Researcher: A loop leucine, with a tyrosine beside it, marks this site on a CheW-like domain-containing protein from Gammaproteobacteria incertae sedis.

The target sequence is: MSGAELVDEVRCLMVPLEGGQMMLPNTAIAEIAAYDGFIAGEGYPDWLLGTVMWRSLALPLVSMEVVLGQEAPEVDARSRIAVVNTLYQKQGMPFFAVLTQGIPRLVRASLDNLSPADSGGKQMVSAEVTLDGESAVIPNLEQLEAAIKESGIDVKFVRPP

The starting minibinder, of 87 residues, is: SRDEEARELRREYKEALREFRRVAKNLGGNPAGLLKYLFLAQRIMEVIFEMDAVDEGGGDDDEDEEFDFFRRFRRREEDRERRRRRQ

Co-folded model of the target and the binder:
């Protein structure tokens, strides 16, 4: 084999949630930005809180806690948004935002420290894992993007109030 | 040419995405599969960044002002990536 058979490591961000963490490759996160509230809407799934303003754009705001079956988190001074690059950017939604409870940490995932935890089959979750003994969820970006688009939330035409 | 490079990158994107979906279907209980999944997501983003760089250098093909704005963010993130060794 010519050296491309196995992946050695991937640089990831461990993104704090209430009572847990989300893990994504570093390149999937465009920015960690201030959280300054959101604009709620009607008719969206409960995990789609509404829209947040980021650099004069209105992005859909996701609560991974609600995706995981919890209540929406209490926000405080630690709260941030993680702006996530989409897999299907040419389909009209280049970003969405995830509510976070702190500043992410850069970690290196490898065969030595990454293990599956419980693959319980939750929607919009690709896997539950441990990394160096810490629990995290890996969101299913494809399912999240599709669900956000299905919601009808309009990120191209919403301006901040 | 930039046109040929753009077509090659689009093909790479489609291939990477296809492989990503295949790996995603077989993730259960497999540490090597989990790592491959993360790697492919990373690779898709890198190909997207390269596609943005070619489009910016190829001229003023502004189909959407909002889309051009996002391409500038990608370029900035690539510059930060090169400097991250200090962080």
């Amino acid at each position: 084999m010519s050296g491309a058979e196995l992946v050695d490591e991937v640089r990831c961000l461990m993104v704090p949630l209430e009572g847990g963490q989300m893990m994504l490759p570093n390149t999937a996160i465009a920015e960690i930005a201030a959280y300054d509230g959101f604009i709620a809407g009607e008719g969206y799934p409960d995990w789609l809180l509404g829209t947040v303003m980021w650099r004069s754009l209105a992005l859909p705001l996701v609560s991974m806690e609600v995706v995981l079956g919890q209540e929406a988190p209490e926000v405080d001074a630690r709260s941030r948004i993680a702006v996530v690059n989409t897999l299907y950017q040419k389909q009209g939604m280049p970003f969405f935002a995830v509510l976070t409870q702190g500043i992410p940490r850069l970690v290196r995932a490898s065969l030595d420290n990454l293990s599956p935890a419980d693959s319980g089959g939750k929607q919009m979750v690709s896997a539950e894992v441990t990394l160096d003994g810490e629990s995290a969820v890996i969101p299913n970006l494809e399912q999240l993007e599709a669900a956000i688009k299905e919601s009808g939330i309009d990120v191209k035409f919403v301006r901040p109030p | 040419s930039r046109d040929e490079e753009a077509r090659e990158l689009r093909r790479e994107y489609k291939e990477a995405l296809r492989e990503f979906r295949r790996v995603a279907k077989n993730l259960g209980g497999n540490p090597a599969g989990l790592l491959k999944y993360l790697f492919l997501a990373q690779r898709i983003m890198e190909v997207i960044f390269e596609m943005d760089a070619v489009d910016e250098g190829g001229g003023d093909d502004d189909e959407d002002e909002e889309f051009d704005f996002f391409r500038r963010f990608r370029r900035r993130e690539e510059d930060r990536e090169r400097r991250r060794r200090r962080q």

How do they meet?

Modeller: Every structure and binding effect here is computed, and none is measured. That leucine, target Leu87, meets binder Tyr13 and Phe20 from helix 1, and Ile44 and Met45 from helix 2. Helix 2 also covers a hydrophobic patch around target Val10, while helix 4 lies against target Leu57 and Phe95. Each mutant is compared with the parent, meaning the best binder so far.

Researcher: If we swap in R21Q, N30S and P31A, does the binder hold on any differently?

Modeller: Not really; the prediction is about the same. Binder Gln21 keeps arginine's hydrogen bond to target Tyr88 but, being uncharged, loses the salt bridge to Glu142. Binder Ser30 and Ala31 only graze target Pro116.

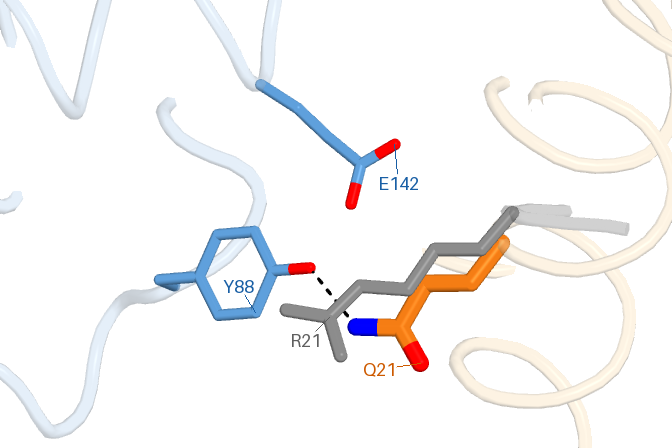
R21Q beside target Tyr88 and Glu142, with the old side chain gray, the new one orange and target residues blue. Only one of the repeated predictions is pictured each time, with dashes for its possible hydrogen bonds; the text goes by what most predictions agree on, which may be fewer bonds.

Researcher: Are F69Y, F70A and R85N an improvement?

Modeller: No, predicted binding is neither better nor worse. Both helix 4 positions lose their packing on target Leu57, suggesting it contributes little. Binder Asn85 removes a positive charge near target Arg11.

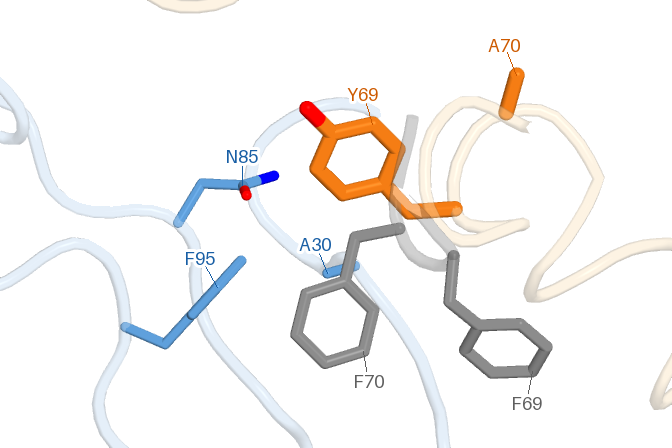
F69Y and F70A with target Ala30, Asn85 and Phe95, the old binder laid onto the new pose.

Researcher: Do Y13I, L27T and D64Y weaken or strengthen the grip?

Modeller: They greatly weaken the predicted grip. Isoleucine cannot make binder Tyr13's hydrogen bond to the backbone of target Leu87, and binder loop residue Thr27 only brushes target Ser126. Position 64 has no steady contact either way, so those losses are the likelier causes.

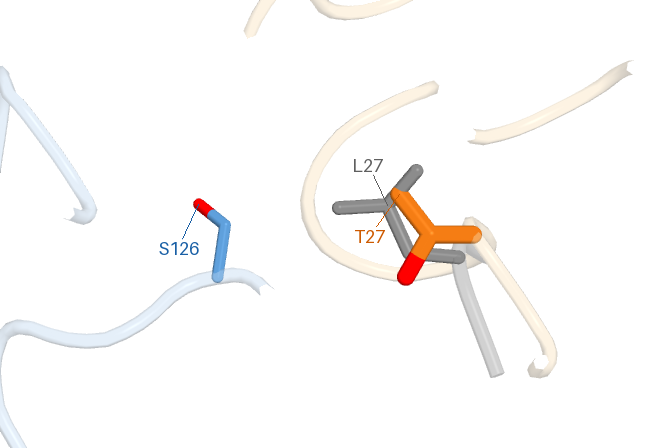
L27T beside target Ser126.

Researcher: Are Y13R, Y37S and I44K harmful or helpful?

Modeller: Very harmful in the prediction, which cannot place the binder reliably. In the parent, Tyr13 and Ile44 engage target Leu87, and Tyr37 meets target Ser126 and Ile138. Charges beside a hydrophobic leucine may be costly, but the new contacts are unknown.

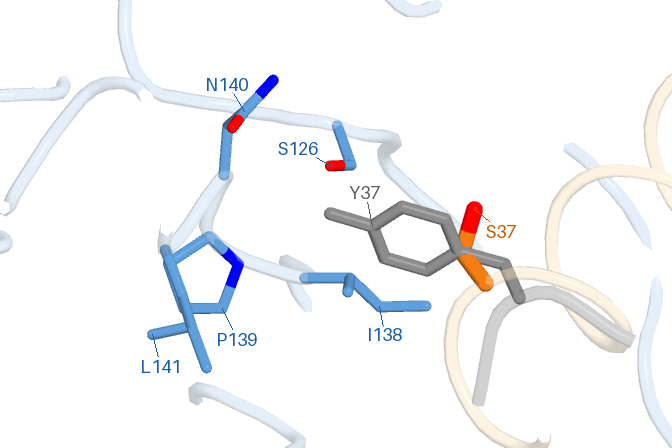
Y37S with target Ser126, Ile138 and Leu141.

Researcher: With L17Y, R21H and M51F, does the hold change?

Modeller: Yes, the binder is predicted to lose hold. Its Tyr17 and His21 both hydrogen-bond to target Glu142, but Arg21's salt bridge and bond to target Tyr88 disappear. Binder Phe51 makes no steady contact. Since the R21Q mutant tolerates losing that bridge, the missing Tyr88 bond or the bulk at 17 seems more likely responsible.

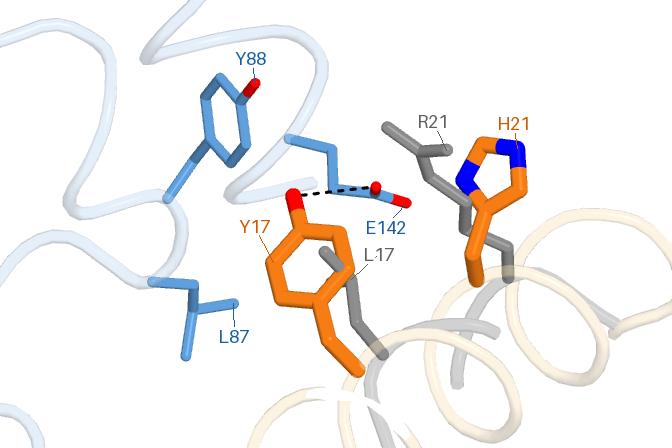
L17Y and R21H with target Leu87, Tyr88 and Glu142.

Researcher: Do F39L, M45I and F67S improve binding?

Modeller: No, it is modelled as level. In helix 2, position 39 trades target Val7 for Val10, and Ile45 keeps methionine's partners, so hydrophobic packing survives. Position 67 loses only a glancing contact.

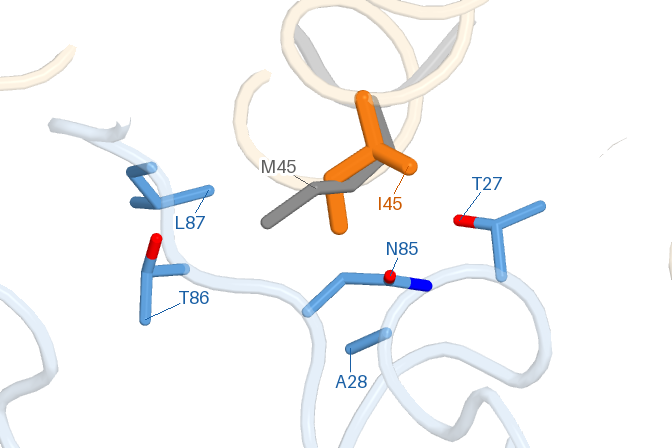
M45I with target Thr27, Ala28, Asn85 and Leu87.

Researcher: Is the grip weaker or stronger with L17I, G29V and L38Y?

Modeller: Far weaker, as predicted. Binder Leu38 sits among target Val10, Cys12, Pro25 and Ile138. Tyrosine keeps these and adds a hydrogen bond to the backbone of target Met23, while positions 17 and 29 keep their contacts. The contacts alone don't explain the drop; a larger, more polar side chain may fit this pocket poorly.

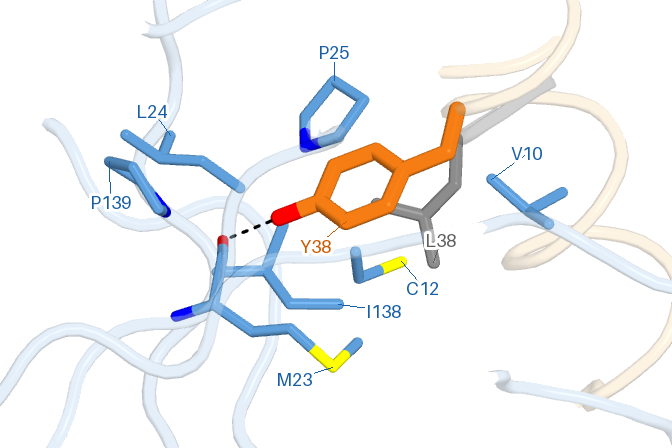
L38Y among target Val10, Cys12, Met23, Pro25 and Ile138.

Researcher: Do R10K, E77R and E81L harm or help the complex?

Modeller: Neither; the computed effect is roughly neutral. Binder position 10 no longer sits by the like-charged target Lys90, and 77 exchanges packing on target Ala30 for a hydrogen bond to Asn26. Binder Leu81 finds no lasting partner.

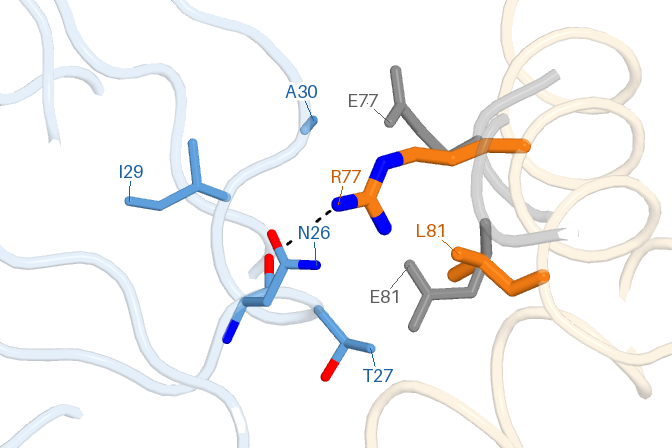
E77R and E81L with target Asn26 and Ala30.

Researcher: If we swap in I48L, F70S and E77K, is the hold any different?

Modeller: Yes, it is predicted to hold better, and this mutant becomes the parent. Binder Leu48 still rests on target Gln89, while helix 4 gives up contacts and the pose shifts. Binder Gln42 gains a backbone hydrogen bond with target Thr27, and binder Asp52 a salt bridge with target Lys90. The benefit may come from helix 2 reseating, though no single replacement can be credited.

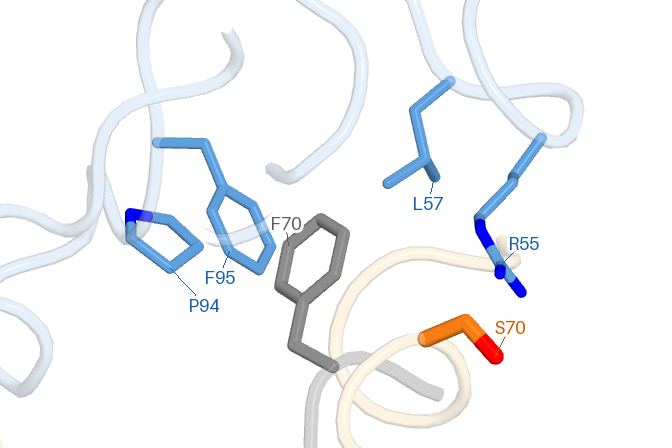
F70S with target Leu57, Pro94 and Phe95.

Researcher: Do P31A, A41I and M45R represent an improvement?

Modeller: Yes, a predicted improvement, and all three pass into the new parent. Binder Ile41 puts a larger hydrophobic group on target Pro25, while Ala31 loosens contact with target Pro116. Binder Arg45 still packs against target Leu87 and adds hydrogen bonds to Gln89 and the Thr86 backbone, as suits a long chain with a polar tip. The pose moves too, so the cause remains open.

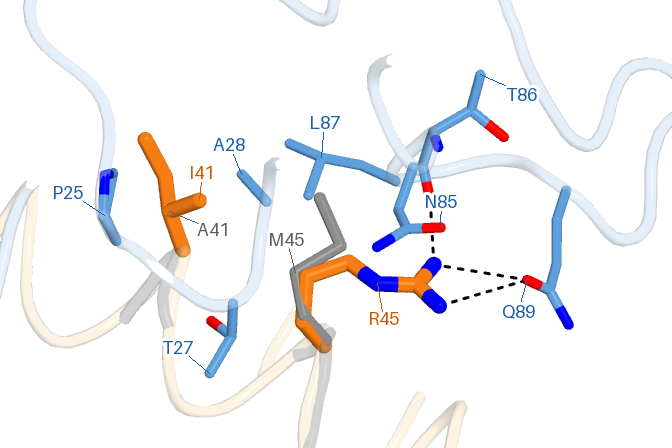
M45R and A41I with target Pro25, Thr86, Leu87 and Gln89.

Researcher: Do E66F, F69Y and R74Q loosen or tighten the grip?

Modeller: Neither; the expected grip is essentially unchanged. Binder Phe66 and Tyr69 both reach target Phe157, and position 74 stays unengaged. Extra aromatic packing from helices 3 and 4 seems to buy little.

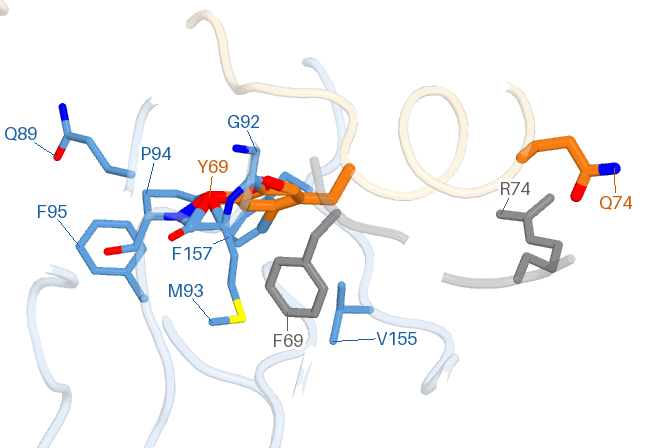
F69Y and R74Q with target Met93, Pro94, Val155 and Phe157.

Researcher: Are Y13H, E65R and K77M helpful or harmful?

Modeller: Harmful to predicted binding. The shorter binder His13 hardly reaches target Leu87, and the backbone hydrogen bond is gone. That is a plausible cause, although the pose also shifts, position 65 loses a faint contact, and binder Met77 meets target Leu13.

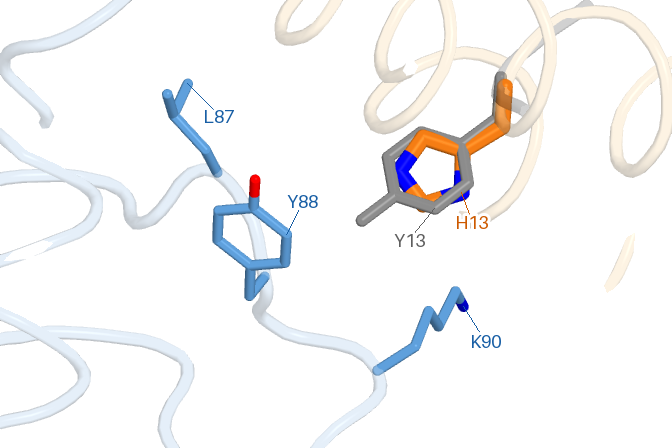
Y13H with target Leu87, Tyr88 and Lys90.

Researcher: Does the binder hold differently with Y37N, R45M and D55L?

Modeller: Not really; the modelled hold is as before. Helix 2 loses hydrogen bonds to target Ser126, Thr86 and Gln89. Binder Asp52 takes over Asp55's salt bridge to target Lys90 in a shifted pose, which may compensate.

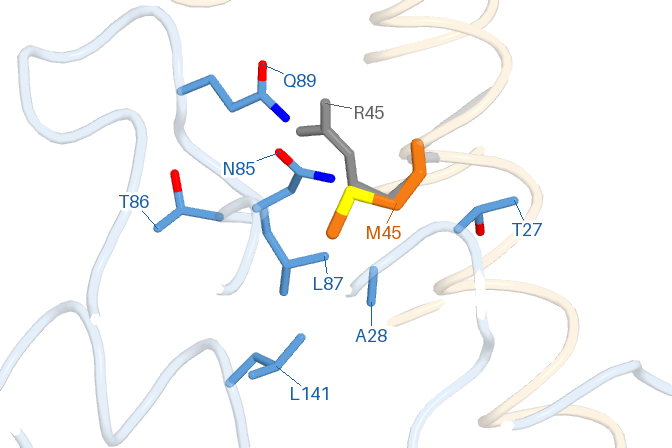
R45M with target Thr27, Asn85, Thr86 and Gln89.

Researcher: Is the mutant with F69Y, R74Q and E81V an improvement?

Modeller: No, computed binding is no better and no worse. Binder position 69 moves from target Met93 and Val155 to Phe157, apparently an even trade. The other two helix 4 positions remain without steady partners.

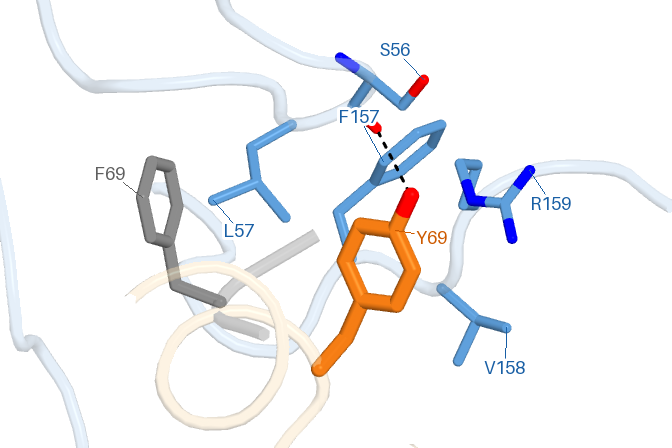
F69Y with target Leu57 and Phe157, the old binder laid onto the new pose.

Researcher: Do F39Y, L48Q and R85N strengthen or weaken the grip?

Modeller: Neither, by prediction. Binder Tyr39 hydrogen-bonds to target Glu5, and binder Gln48 to the backbone of target Thr86 and Leu87. Binder Arg45 loses its own bond to that loop, perhaps cancelling the gain, and position 85 stays free.

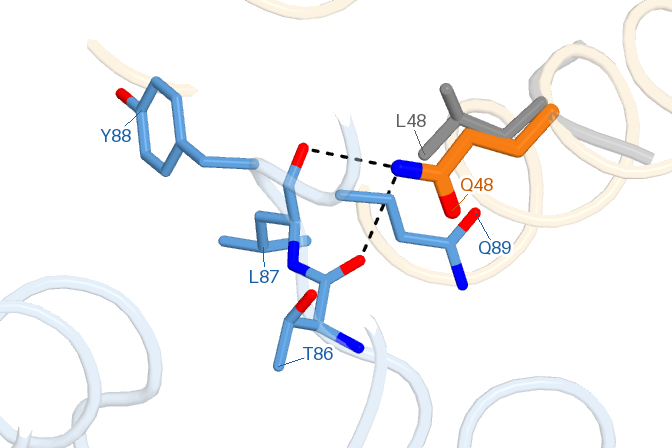
L48Q with target Thr86, Leu87 and Gln89.

Researcher: Do F67D, F73L and R80E help or harm?

Modeller: They are predicted to be roughly neutral. Helix 3 loses Phe67's packing on target Pro94, which appears dispensable. Binder positions 73 and 80 lack steady contacts before and after.

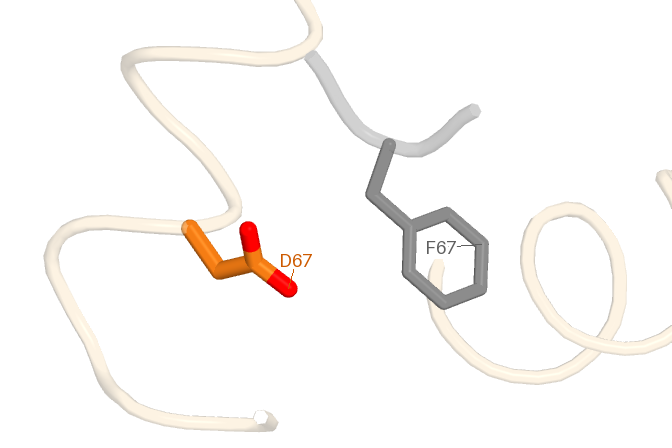
F67D, the old binder laid onto the new pose, with no target residue near enough to draw.

Researcher: If we swap in R45D, F73R and R80M, does the hold change?

Modeller: Not appreciably in the prediction, despite the charge reversal. Binder Asp45 hydrogen-bonds to target Thr27 and the Ala28 backbone in place of arginine's partners, so positive charge seems unnecessary there. Positions 73 and 80 stay unengaged.

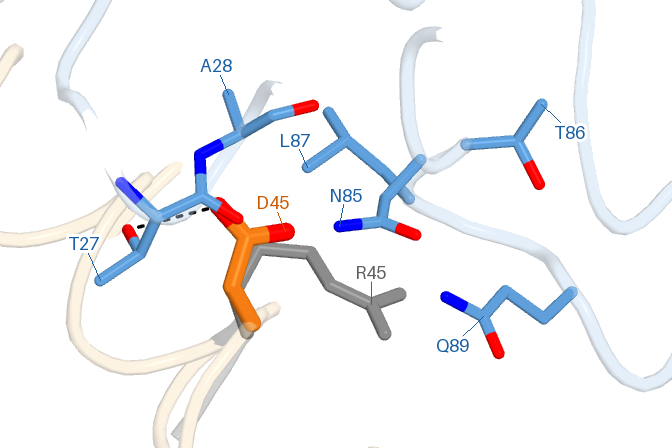
R45D with target Thr27, Ala28, Thr86 and Gln89.

Researcher: Which design is best overall?

Modeller: The one carrying I48L, F70S and E77K together with P31A, A41I and M45R. It is predicted to bind better than the start, with a confidently modelled interface.

Its sequence is: SRDEEARELRREYKEALREFRRVAKNLGGNAAGLLKYLFLIQRIREVLFEMDAVDEGGGDDDEDEEFDFSRRFRRRKEDRERRRRRQ

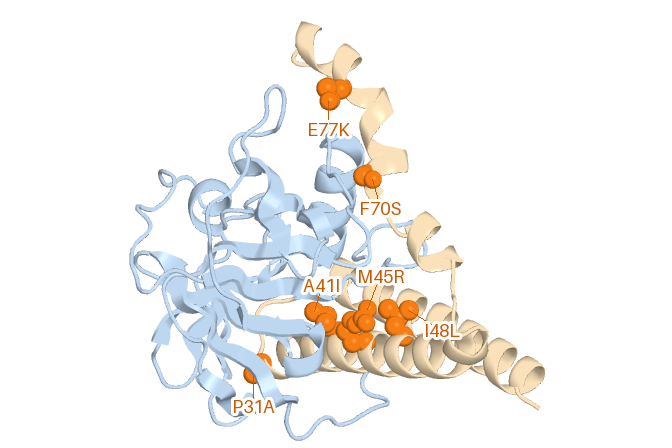
The whole final complex, target pale blue and binder pale orange, with side chains that differ from the start as orange spheres.

Researcher: What does this target want from a binder?

Modeller: The predictions favor an interface carried by helices 1 and 2, though replacements come in groups, so each position's role is inferred. Around target Leu87, they favor binder Tyr13 bonding to the backbone, with hydrophobic Phe20 and Ile44 alongside; every mutant lacking Tyr13 fares worse. At target Tyr88, they favor leucine at binder position 17 and a hydrogen-bonding arginine or glutamine at 21.

Binder Leu34, Leu35, Leu38 and Ile41 supply aliphatic cover for the patch around target Val10, Pro25 and Pro116. The best design has Arg45, but that position tolerates varied chemistry, and contacts from helices 3 and 4 look largely expendable. The predictions argue against losing Tyr13 and, less directly, against a bulky tyrosine at 17 or 38 or a charge at 44, even where a replacement adds hydrogen bonds.